# Mutating an antibody Fv against a Sciscionella DUF190 protein

The target was the DUF190 domain-containing protein from Sciscionella: MERVRLTIYVSDRETWHGAPLYAEIVHRARRAGLAGATVQHGIEGFGTHRRVHTEHVFRLNDELPMVITIVDEAEPVSEFVRDLEELPLEGMMTLEHVELLEH

The starting Fv, numbered sequentially along its heavy (H:) and light (L:) chains, was: VH: EVQLVESGGGLVQPGGSLRLSCAASGFTINQLDYHWVRQAPGKGLEWVASISSNGGSTSYADSVKGRFTISADTSKNTAYLQMNSLRAEDTAVYYCARSINFRPPDSPRGMPFSYWGQGTLVTVSS VL: DIQMTQSPSSLSASVGDRVTITCRASQSIDSYLAWYQQKPGKAPKLLIYSASRLASGVPSRFSGSRSGTDFTLTISSLQPEDFATYYCQQRDSGYTFGQGTKVEIK

Structure prediction before any mutation:
Amino acid sequence: MERVRLTIYVSDRETWHGAPLYAEIVHRARRAGLAGATVQHGIEGFGTHRRVHTEHVFRLNDELPMVITIVDEAEPVSEFVRDLEELPLEGMMTLEHVELLEH
Amino acid sequence: EVQLVESGGGLVQPGGSLRLSCAASGFTINQLDYHWVRQAPGKGLEWVASISSNGGSTSYADSVKGRFTISADTSKNTAYLQMNSLRAEDTAVYYCARSINFRPPDSPRGMPFSYWGQGTLVTVSS
Amino acid sequence: DIQMTQSPSSLSASVGDRVTITCRASQSIDSYLAWYQQKPGKAPKLLIYSASRLASGVPSRFSGSRSGTDFTLTISSLQPEDFATYYCQQRDSGYTFGQGTKVEIK
């Protein structure tokens, strides 16, 4: 079965119904039965607004980039992306074809 | 909100031509293939044609090869089905469908048809 | 060319019944099979993909399974909204639909 890596970029400040958007995405991945999802905090970056986001800045309103990575089969991942369409994703999503090493 | 809206159906005489359109809106990604699926009155679904989102790859059912041409205009988010040399057996509701294509470029396999329009009726009759 | 033979062509059932629909491929298609539901006058809707995975928003009473080239759609407890026609579709090489199974009220 063909495998893909989906990478989703969101701000830690984005929300869905009062909860962090990245947490909602992970929750949906678990409900969809995907093999797993990994969330990483970005230390510094910028996105569609061209403002540099860094945790080194001493301000309460600063946005930090979050990176969500999912590796699974192409069909479940495509249906997952369809499920995410209602969410207000401003960041990019990328897709890579990968070979899963099995042992 | 994603939508697929078919148009261009109607009554046509045998041997005539029609061009169907499928207008896509609300999609947040652009790696989506277009498919045409038809359903004759009281009959099942029949796949007709598919085109990749960039227009680079097309495929057709044997029943329509040489008569139908699928195309896409990415600037208008619209796919088309040019139907020539129409026959009575082409009478059907024509659905537009889309699939998110995450397969590698060399994969022979398709993806599920996750989005559907409501169809447009084509009647081929004298 | 891959042919999909779907059975039965129609069935009558009551609300609450367990309904089973089968689809046989003429050759191996791995798990590249989908199930669609179509209500009268409406477009088809994806129910199941990869033979056994539920599409988003599909109730858990629907399930799919594979045994070799035989595929099964099961509705564990039929509801009024489940009276429809069901189609299987292979996607291993080209696209081929089964002829459909109409589920009617008994």
């Amino acid at each position: 079965m063909e495998r893909v890596r989906l990478t989703i970029y969101v701000s830690d400040r984005e929300t869905w119904h009062g909860a962090p958007l990245y947490a909602e995405i992970v929750h949906r991945a678990r409900r969809a039965g995907l093999a797993g999802a990994t969330v990483q905090h970005g230390i510094e970056g910028f996105g569609t607004h061209r403002r540099v986001h860094t945790e080194h800045v001493f301000r309460l309103n600063d946005e930090l980039p979050m990176v969500i990575t999912i590796v699974d089969e192409a069909e479940p991942v495509s249906e997952f992306v369809r499920d995410l369409e209602e969410l207000p994703l401003e960041g990019m999503m990328t897709l890579e074809h990968v070979e899963l090493l099995e042992h | 909100e994603v939508q697929l809206v078919e148009s261009g159906g109607g009554l046509v005489q045998p041997g005539g031509s029609l061009r169907l359109s499928c207008a896509a809106s609300g999609f947040t990604i652009n790696q989506l293939d277009y498919h045409w699926v038809r359903q004759a009155p009281g009959k099942g679904l029949e796949w007709v044609a598919s085109i990749s989102s960039n227009g680079g790859s097309t495929s057709y059912a044997d029943s329509v090869k040489g008569r139908f041409t699928i195309s896409a205009d990415t600037s208008k988010n619209t796919a088309y089905l040019q139907m020539n040399s129409l026959r009575a057996e082409d009478t059907a509701v024509y659905y537009c469908a889309r699939s998110i294509n995450f397969r590698p470029p060399d994969s022979p396999r398709g993806m599920p048809f996750s989005y559907w329009g409501q169809g447009t009726l084509v009647t081929v009759s004298s | 060319d891959i042919q999909m033979t779907q059975s039965p062509s129609s069935l009558s059932a009551s609300v609450g019944d367990r309904v089973t629909i089968t689809c046989r491929a003429s050759q191996s298609i791995d798990s590249y099979l989908a199930w669609y539901q179509q209500k009268p006058g409406k477009a088809p809707k994806l129910l199941i993909y990869s033979a056994s995975r539920l599409a988003s928003g599909v109730p858990s009473r629907f399930s799919g399974s594979r045994s070799g080239t035989d595929f099964t759609l099961t509705i564990s407890s039929l509801q009024p909204e489940d009276f429809a026609t069901y189609y299987c579709q292979q996607r291993d090489s080209g696209y081929t639909f089964g002829q459909g199974t109409k589920v009617e009220i008994k």

All structures and binding effects described here were predicted by computation, and none was measured at the bench.

## Design 1: H:I100D + L:Y49R

H:I100, in CDR-H3, rested against the target's helical residues S78 and R82 (target residues carry no prefix), while the framework residue L:Y49 covered E75, P76 and E79. The double mutant was predicted to bind worse, so the starting Fv remained the reference. It could not be placed reliably on the target, leaving no new contacts to interpret. Putting charges at two packing positions may have been costly, but their effects could not be separated.

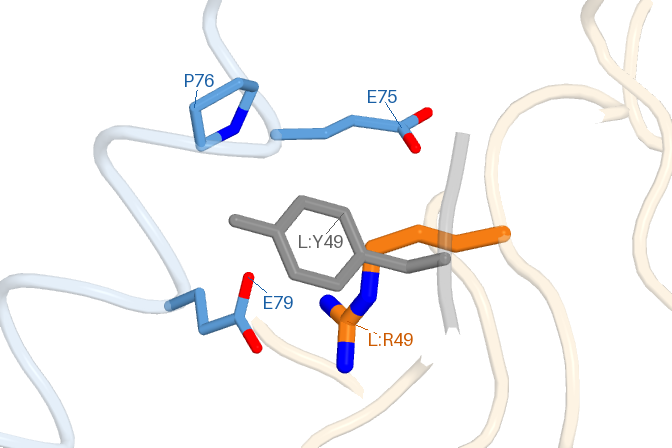
L:Y49R is shown with the old side chain in gray, the new one in orange, and target residues E75, P76 and E79 in blue. These views use one predicted model apiece and draw its polar contacts as dashes; the text counts only contacts that most of the models share.

## Design 2: L:S56Y

L:S56, in CDR-L2, lay against D83 and hydrogen-bonded to it. Tyrosine left computed binding about the same and was not kept. It still touched D83, and a backbone hydrogen bond to E79 replaced the bond to D83, apparently an even trade.

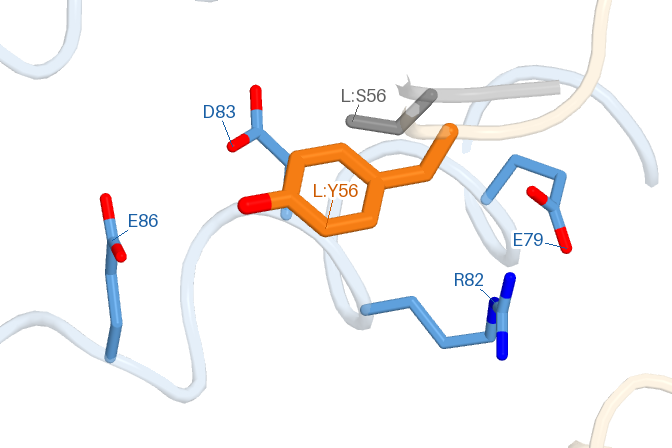
L:S56Y is shown with target residues E79, R82, D83 and E86.

## Design 3: H:T28I + L:R53A

H:T28, in CDR-H1, only grazed E85, and L:R53, in CDR-L2, leaned on P76. This design came out behind the reference in the prediction and was dropped. H:I28 packed against E85 and M93, while H:V2 reached E85 and H:I100 reached V81. However, L:A53 made no lasting contact, and L:S50 lost its backbone hydrogen bond to E75. The light-chain losses probably outweighed the added heavy-chain packing.

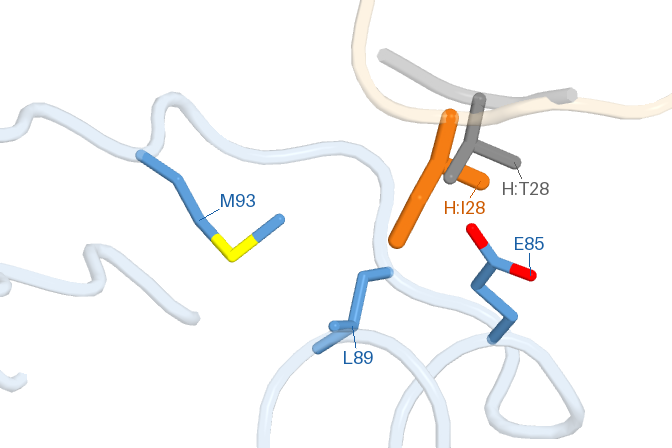
H:T28I is shown with target residues E85, L89 and M93.

## Design 4: H:I100T + H:S107R

In CDR-H3, H:I100 contacted S78 and R82, and H:S107 hydrogen-bonded to E2. Computed binding went down, and the reference stood. H:T100 hydrogen-bonded to S78 but no longer reached R82, and H:R107 found no stable partner, even though its charge complemented E2. Packing was also lost between H:R103 and E75, H:Y115 and E85, and L:S56 and D83. The new hydrogen bond seemingly did not pay for a looser interface.

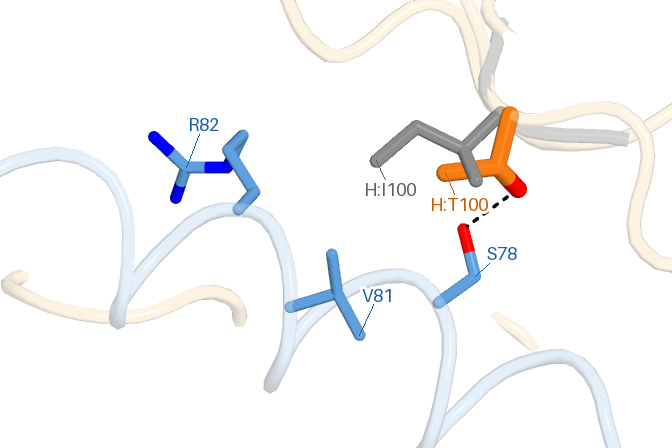
H:I100T is shown with target residues S78, V81 and R82.

## Design 5: L:R91P

L:R91, in CDR-L3, formed a salt bridge with E75. Proline was predicted to be tolerated, without a gain that would have carried it forward. It only brushed E75, H:R103 stopped packing there, and the hydrogen bonds from H:S107 to E2 and H:S114 to E79 disappeared. New hydrogen bonds, from L:R53 to the G33 backbone and from the L:S56 backbone to E79, may have compensated.

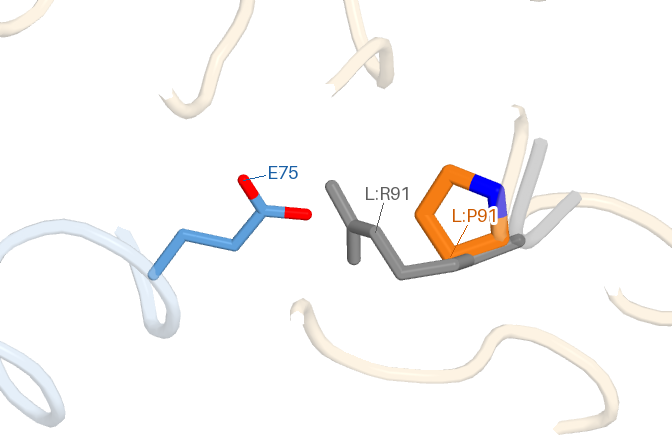
L:R91P is shown with target residue E75.

## Design 6: H:P104T + H:Y115P + L:S50E

H:P104 sat against E2 and H97, H:Y115 packed against R82 and E85 and hydrogen-bonded to the latter, and L:S50 held E75 through backbone and side-chain hydrogen bonds. The triple mutant was expected to be a far weaker binder and was discarded. No trustworthy bound structure emerged. A glutamate facing E75 could have been repelled, and proline could hardly replace the tyrosine's ring and hydroxyl, but no single mutation could be blamed.

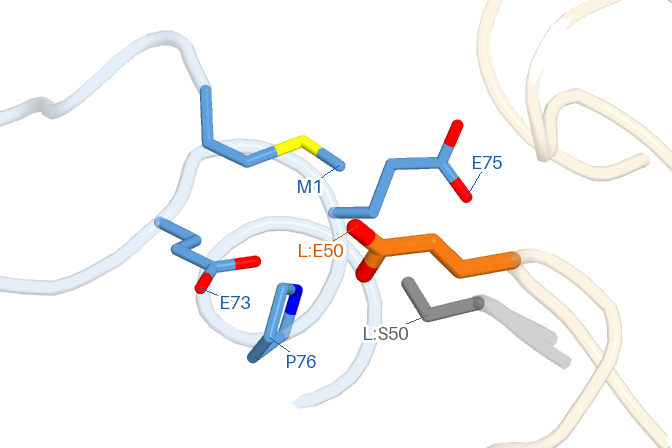
L:S50E is shown with target residues M1, E73, E75 and P76.

## Design 7: H:P112I + L:R53K

H:P112, in CDR-H3, touched E75, and L:R53 touched the neighboring P76. The pair fell far behind in the prediction, leaving the reference unchanged. The modelled complex was too uncertain for contacts to explain the loss, which could have come from either mutation or from their combination.

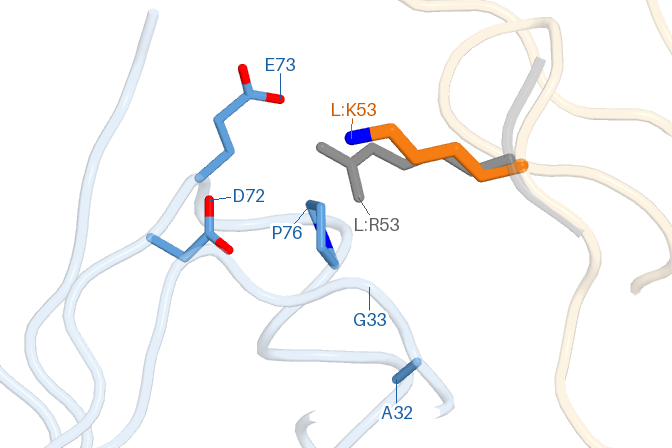
L:R53K is shown with target residues A32, G33, D72, E73 and P76.

## Design 8: L:S50A + L:S56V

These CDR-L2 serines both hydrogen-bonded to acidic residues, L:S50 to E75 and L:S56 to D83. The design came out about level with the reference in the prediction and was not adopted. L:A50 kept only a glancing contact with E75, while L:V56 packed against E79 and D83 and made a backbone hydrogen bond to E79. Either the hydroxyls contributed little, or the valine's contacts offset their loss.

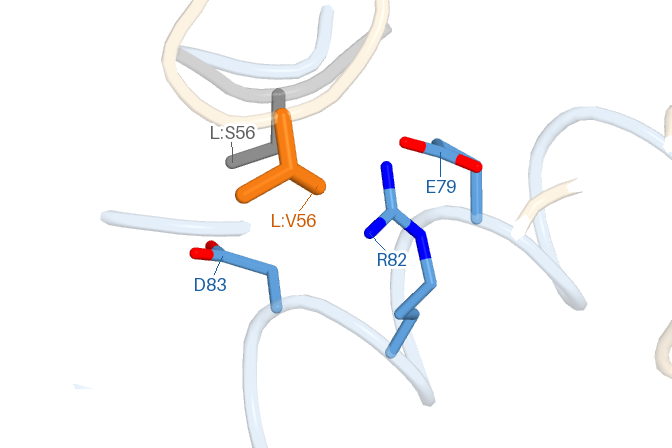
L:S56V is shown with target residues E79, R82 and D83.

## Design 9: L:Y49F + L:A55R + L:S56Y

L:Y49 lay over E75, P76 and E79, L:A55 scarcely reached E79 and R82, and L:S56 bonded to D83. This design was predicted to bind better and became the reference, with all three mutations retained.

L:F49 preserved the ring's packing without the hydroxyl. L:R55 formed a salt bridge with E79 and lay against R82 despite their like charges. L:Y56 packed against R31 and D83 and hydrogen-bonded to R31. Elsewhere, L:R53 bonded to the G33 backbone, while H:R103 and H:S114 lost packing against E75 and R82, respectively. Because L:S56Y alone had been neutral, the gain probably needed at least one of the other mutations, with the new salt bridge a plausible contributor.

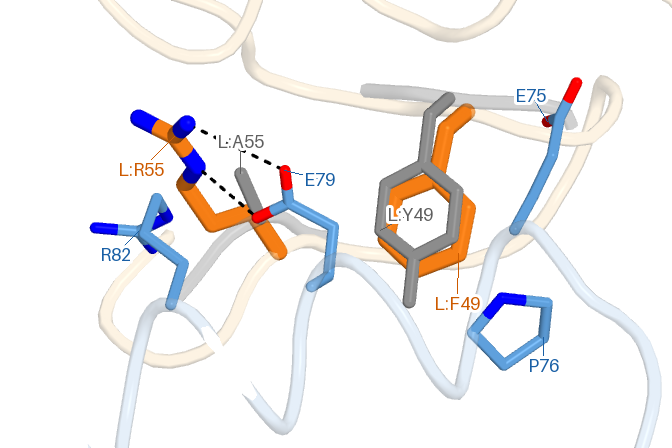
L:Y49F and L:A55R are shown with target residues E75, P76, E79 and R82.

## Design 10: H:F102L

H:F102 occupied a largely hydrophobic patch formed by helical V77, S78 and V81 and the strand residue L95, with its backbone hydrogen-bonded to H97. Computed binding went up with leucine, which joined the reference. H:L102 kept all these contacts except the one with V81, so no added contact explained the gain. A smaller, branched side chain may simply have fitted between helix and strand more comfortably than a rigid ring.

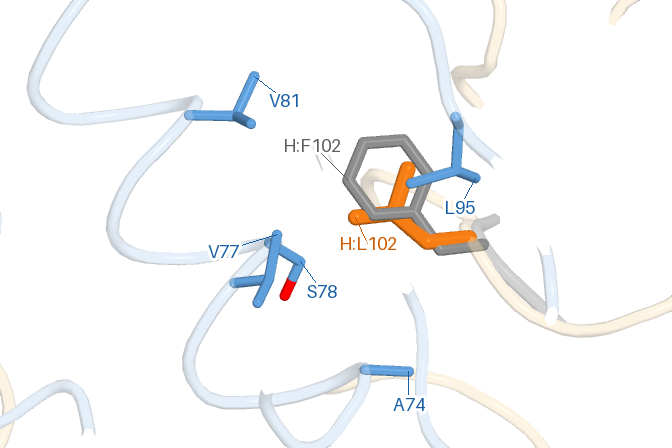
H:F102L is shown with target residues A74, V77, S78, V81 and L95.

## Design 11: H:L102S + H:P104F + L:R91A

H:L102 contacted V77, S78 and L95, H:P104 contacted E2 and H97, and L:R91 paired with E75. Together the mutations were predicted to be severely damaging, and none was kept. H:S102 hydrogen-bonded to S78 and the A74 backbone but gave up the hydrophobic packing. H:F104 kept the proline's partners and added a backbone bond to E2, while L:A91 lost hold of E75. Several contacts appeared elsewhere, although H:M111 left A74. Polar bonds were probably a poor substitute for covering V77 and L95, but the other two mutations may have shared the cost.

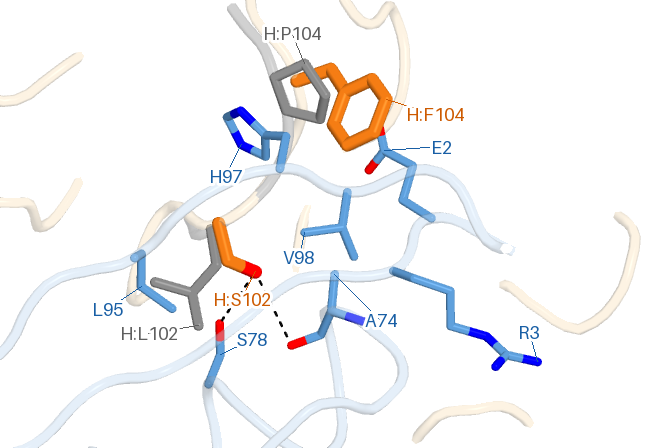
H:L102S and H:P104F are shown with target residues including E2, A74, S78, L95 and H97.

## Design 12: H:R103L + L:Y32R

H:R103 formed salt bridges with E2 and E75, and L:Y32, in CDR-L1, rested on M1. The design came out ahead in the prediction and became the reference. H:L103 kept only its packing against E2, and H:S107 lost its hydrogen bond there. However, L:R32 made its own salt bridge with E2 while staying against M1, which L:D30 now touched too. The charge partner for E2 had in effect moved to the light chain, perhaps giving a better fit around the target's N-terminus. Neither mutation was tested alone.

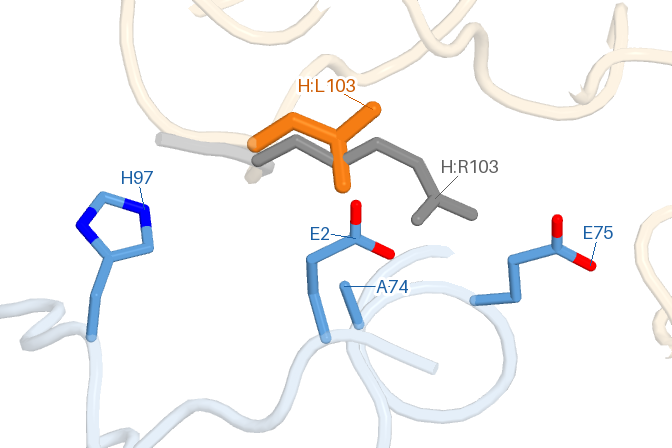
H:R103L is shown with target residues E2, A74, E75 and H97.

## Design 13: H:I29V

H:I29, in CDR-H1, packed against V81. Shortening it to valine made no real difference to predicted binding, and isoleucine stayed. H:V29 merely skimmed V81 and M93, suggesting that close packing here contributed little.

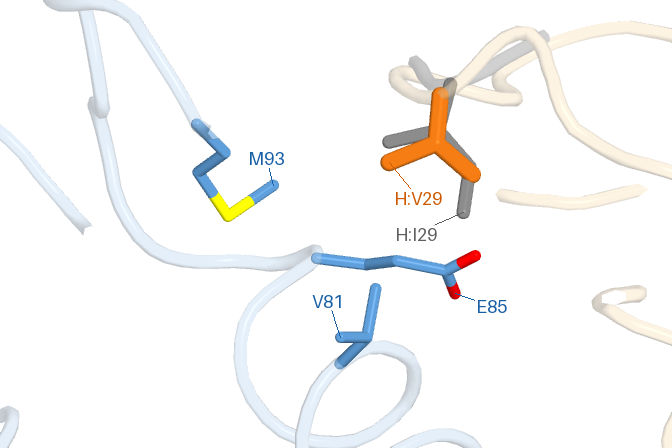
H:I29V is shown with target residues V81, E85 and M93.

## Design 14: H:G110S + L:Y56T

H:G110, in CDR-H3, made marginal contact with E75, and L:Y56 lay against R31. Computed binding fell sharply, so the reference was retained. H:S110 remained marginal, and L:T56 touched D83 instead of R31. These small shifts did not readily explain the drop, especially as serine, valine and tyrosine at L:56 had performed similarly in earlier designs. The R31 contact may have mattered in this background, or CDR-H3 may have needed a backbone conformation that favors glycine.

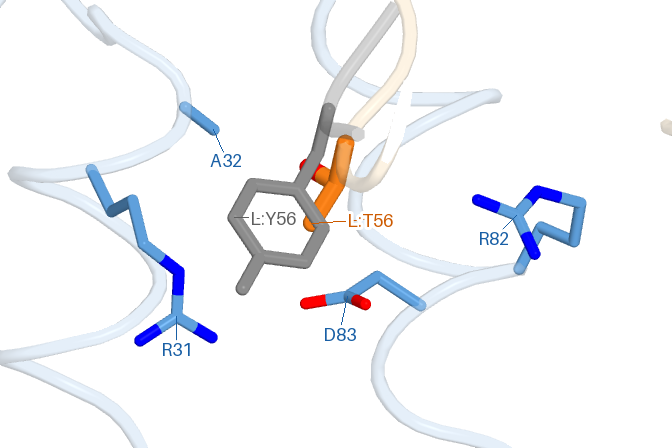
L:Y56T is shown with target residues R31, A32, R82 and D83.

## Design 15: H:I29T + H:R109T + L:R55D

In the reference, H:I29 touched V81, H:R109 formed a salt bridge with E2, and L:R55 paired with E79 alongside R82. The mutant was predicted to bind much worse and was set aside. H:T29 left V81 and only grazed E85, and H:T109 had no persistent contact. L:D55 gained a salt bridge with R82 but put its negative charge near E79. H:L102 also lost its backbone bond to H97, although H:L103 and H:S114 gained some packing. Removing two arginines that faced glutamates was a likely cause, though their individual effects were unresolved.

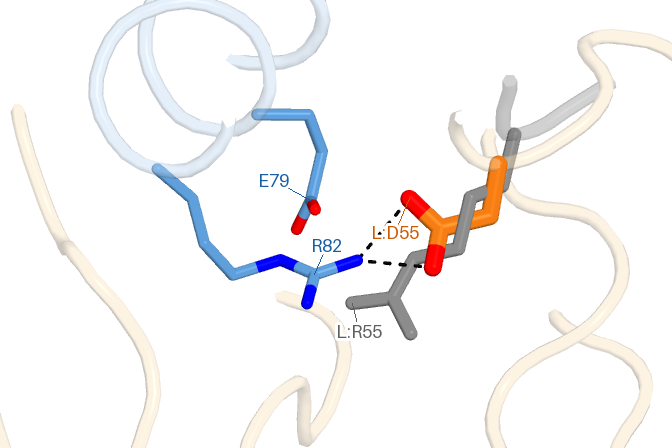
L:R55D is shown with target residues E79 and R82.

## Design 16: H:Q31K + H:P112I

H:Q31, in CDR-H1, had no consistent contact with the target, and H:P112 sat against E75. The pair was predicted to be advantageous and entered the reference. H:I112 packed against both E75 and E79 and made a backbone hydrogen bond to E75, while H:M111 stopped packing there. Unlike proline, isoleucine has a backbone NH to donate, which may have helped. H:K31 found no regular partner, though its charge could have suited this acidic surface from a distance. Since H:P112I had also been part of the large loss in design 7, its value probably depended on the accompanying mutations.

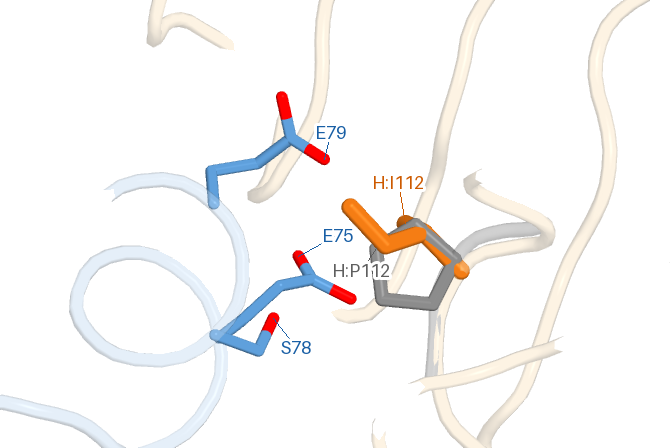
H:P112I is shown with target residues E75, S78 and E79.

## The final design and what the predictions favored

Design 16 was the best overall and was expected to be a far stronger binder than the starting Fv. It carried H:Q31K + H:F102L + H:R103L + H:P112I + L:Y32R + L:Y49F + L:A55R + L:S56Y.

Its sequence was: VH: EVQLVESGGGLVQPGGSLRLSCAASGFTINKLDYHWVRQAPGKGLEWVASISSNGGSTSYADSVKGRFTISADTSKNTAYLQMNSLRAEDTAVYYCARSINLLPPDSPRGMIFSYWGQGTLVTVSS VL: DIQMTQSPSSLSASVGDRVTITCRASQSIDSRLAWYQQKPGKAPKLLIFSASRLRYGVPSRFSGSRSGTDFTLTISSLQPEDFATYYCQQRDSGYTFGQGTKVEIK

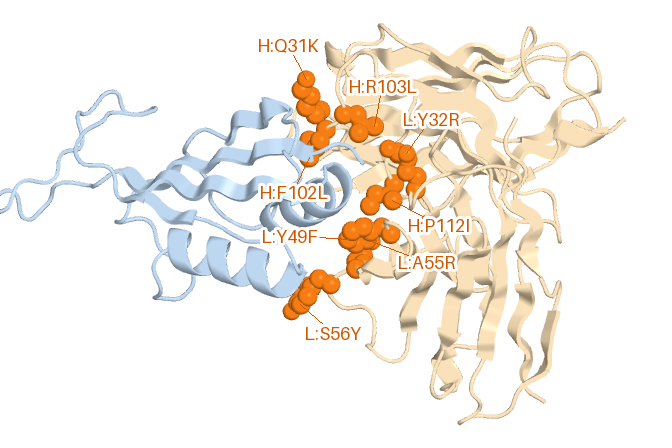
The final complex is shown with the target in pale blue, the binder in pale orange, and side chains that differ from the start as orange spheres.

The predictions favored a binder that covered the helix from A74 to E85 with nonpolar and aromatic side chains. Isoleucines at H:100 and H:112, tyrosine at H:115 and an aromatic ring at L:49 supplied much of that packing. Leucine at H:102, spanning V77 and L95, was the only improvement traced to a single mutation. Around this core, the favored designs offered arginines to the target's glutamates, with L:R55 facing E79 and both L:R32 and H:R109 facing E2. L:R53 lay on P76 and L:Y56 reached R31, while H:103 could be leucine when L:R32 was present.

The predictions tolerated valine at H:29 and, where other contacts formed, the loss of the L:S50 hydroxyl or the L:R91 salt bridge. They disfavored designs with polar residues at H:100 or H:102, acidic residues at L:50 or L:55, replacements of L:R53 or H:P104, or H:G110S + L:Y56T. All of those losses came from combined mutations, so they call for caution at these positions without fixing the cost of any one change.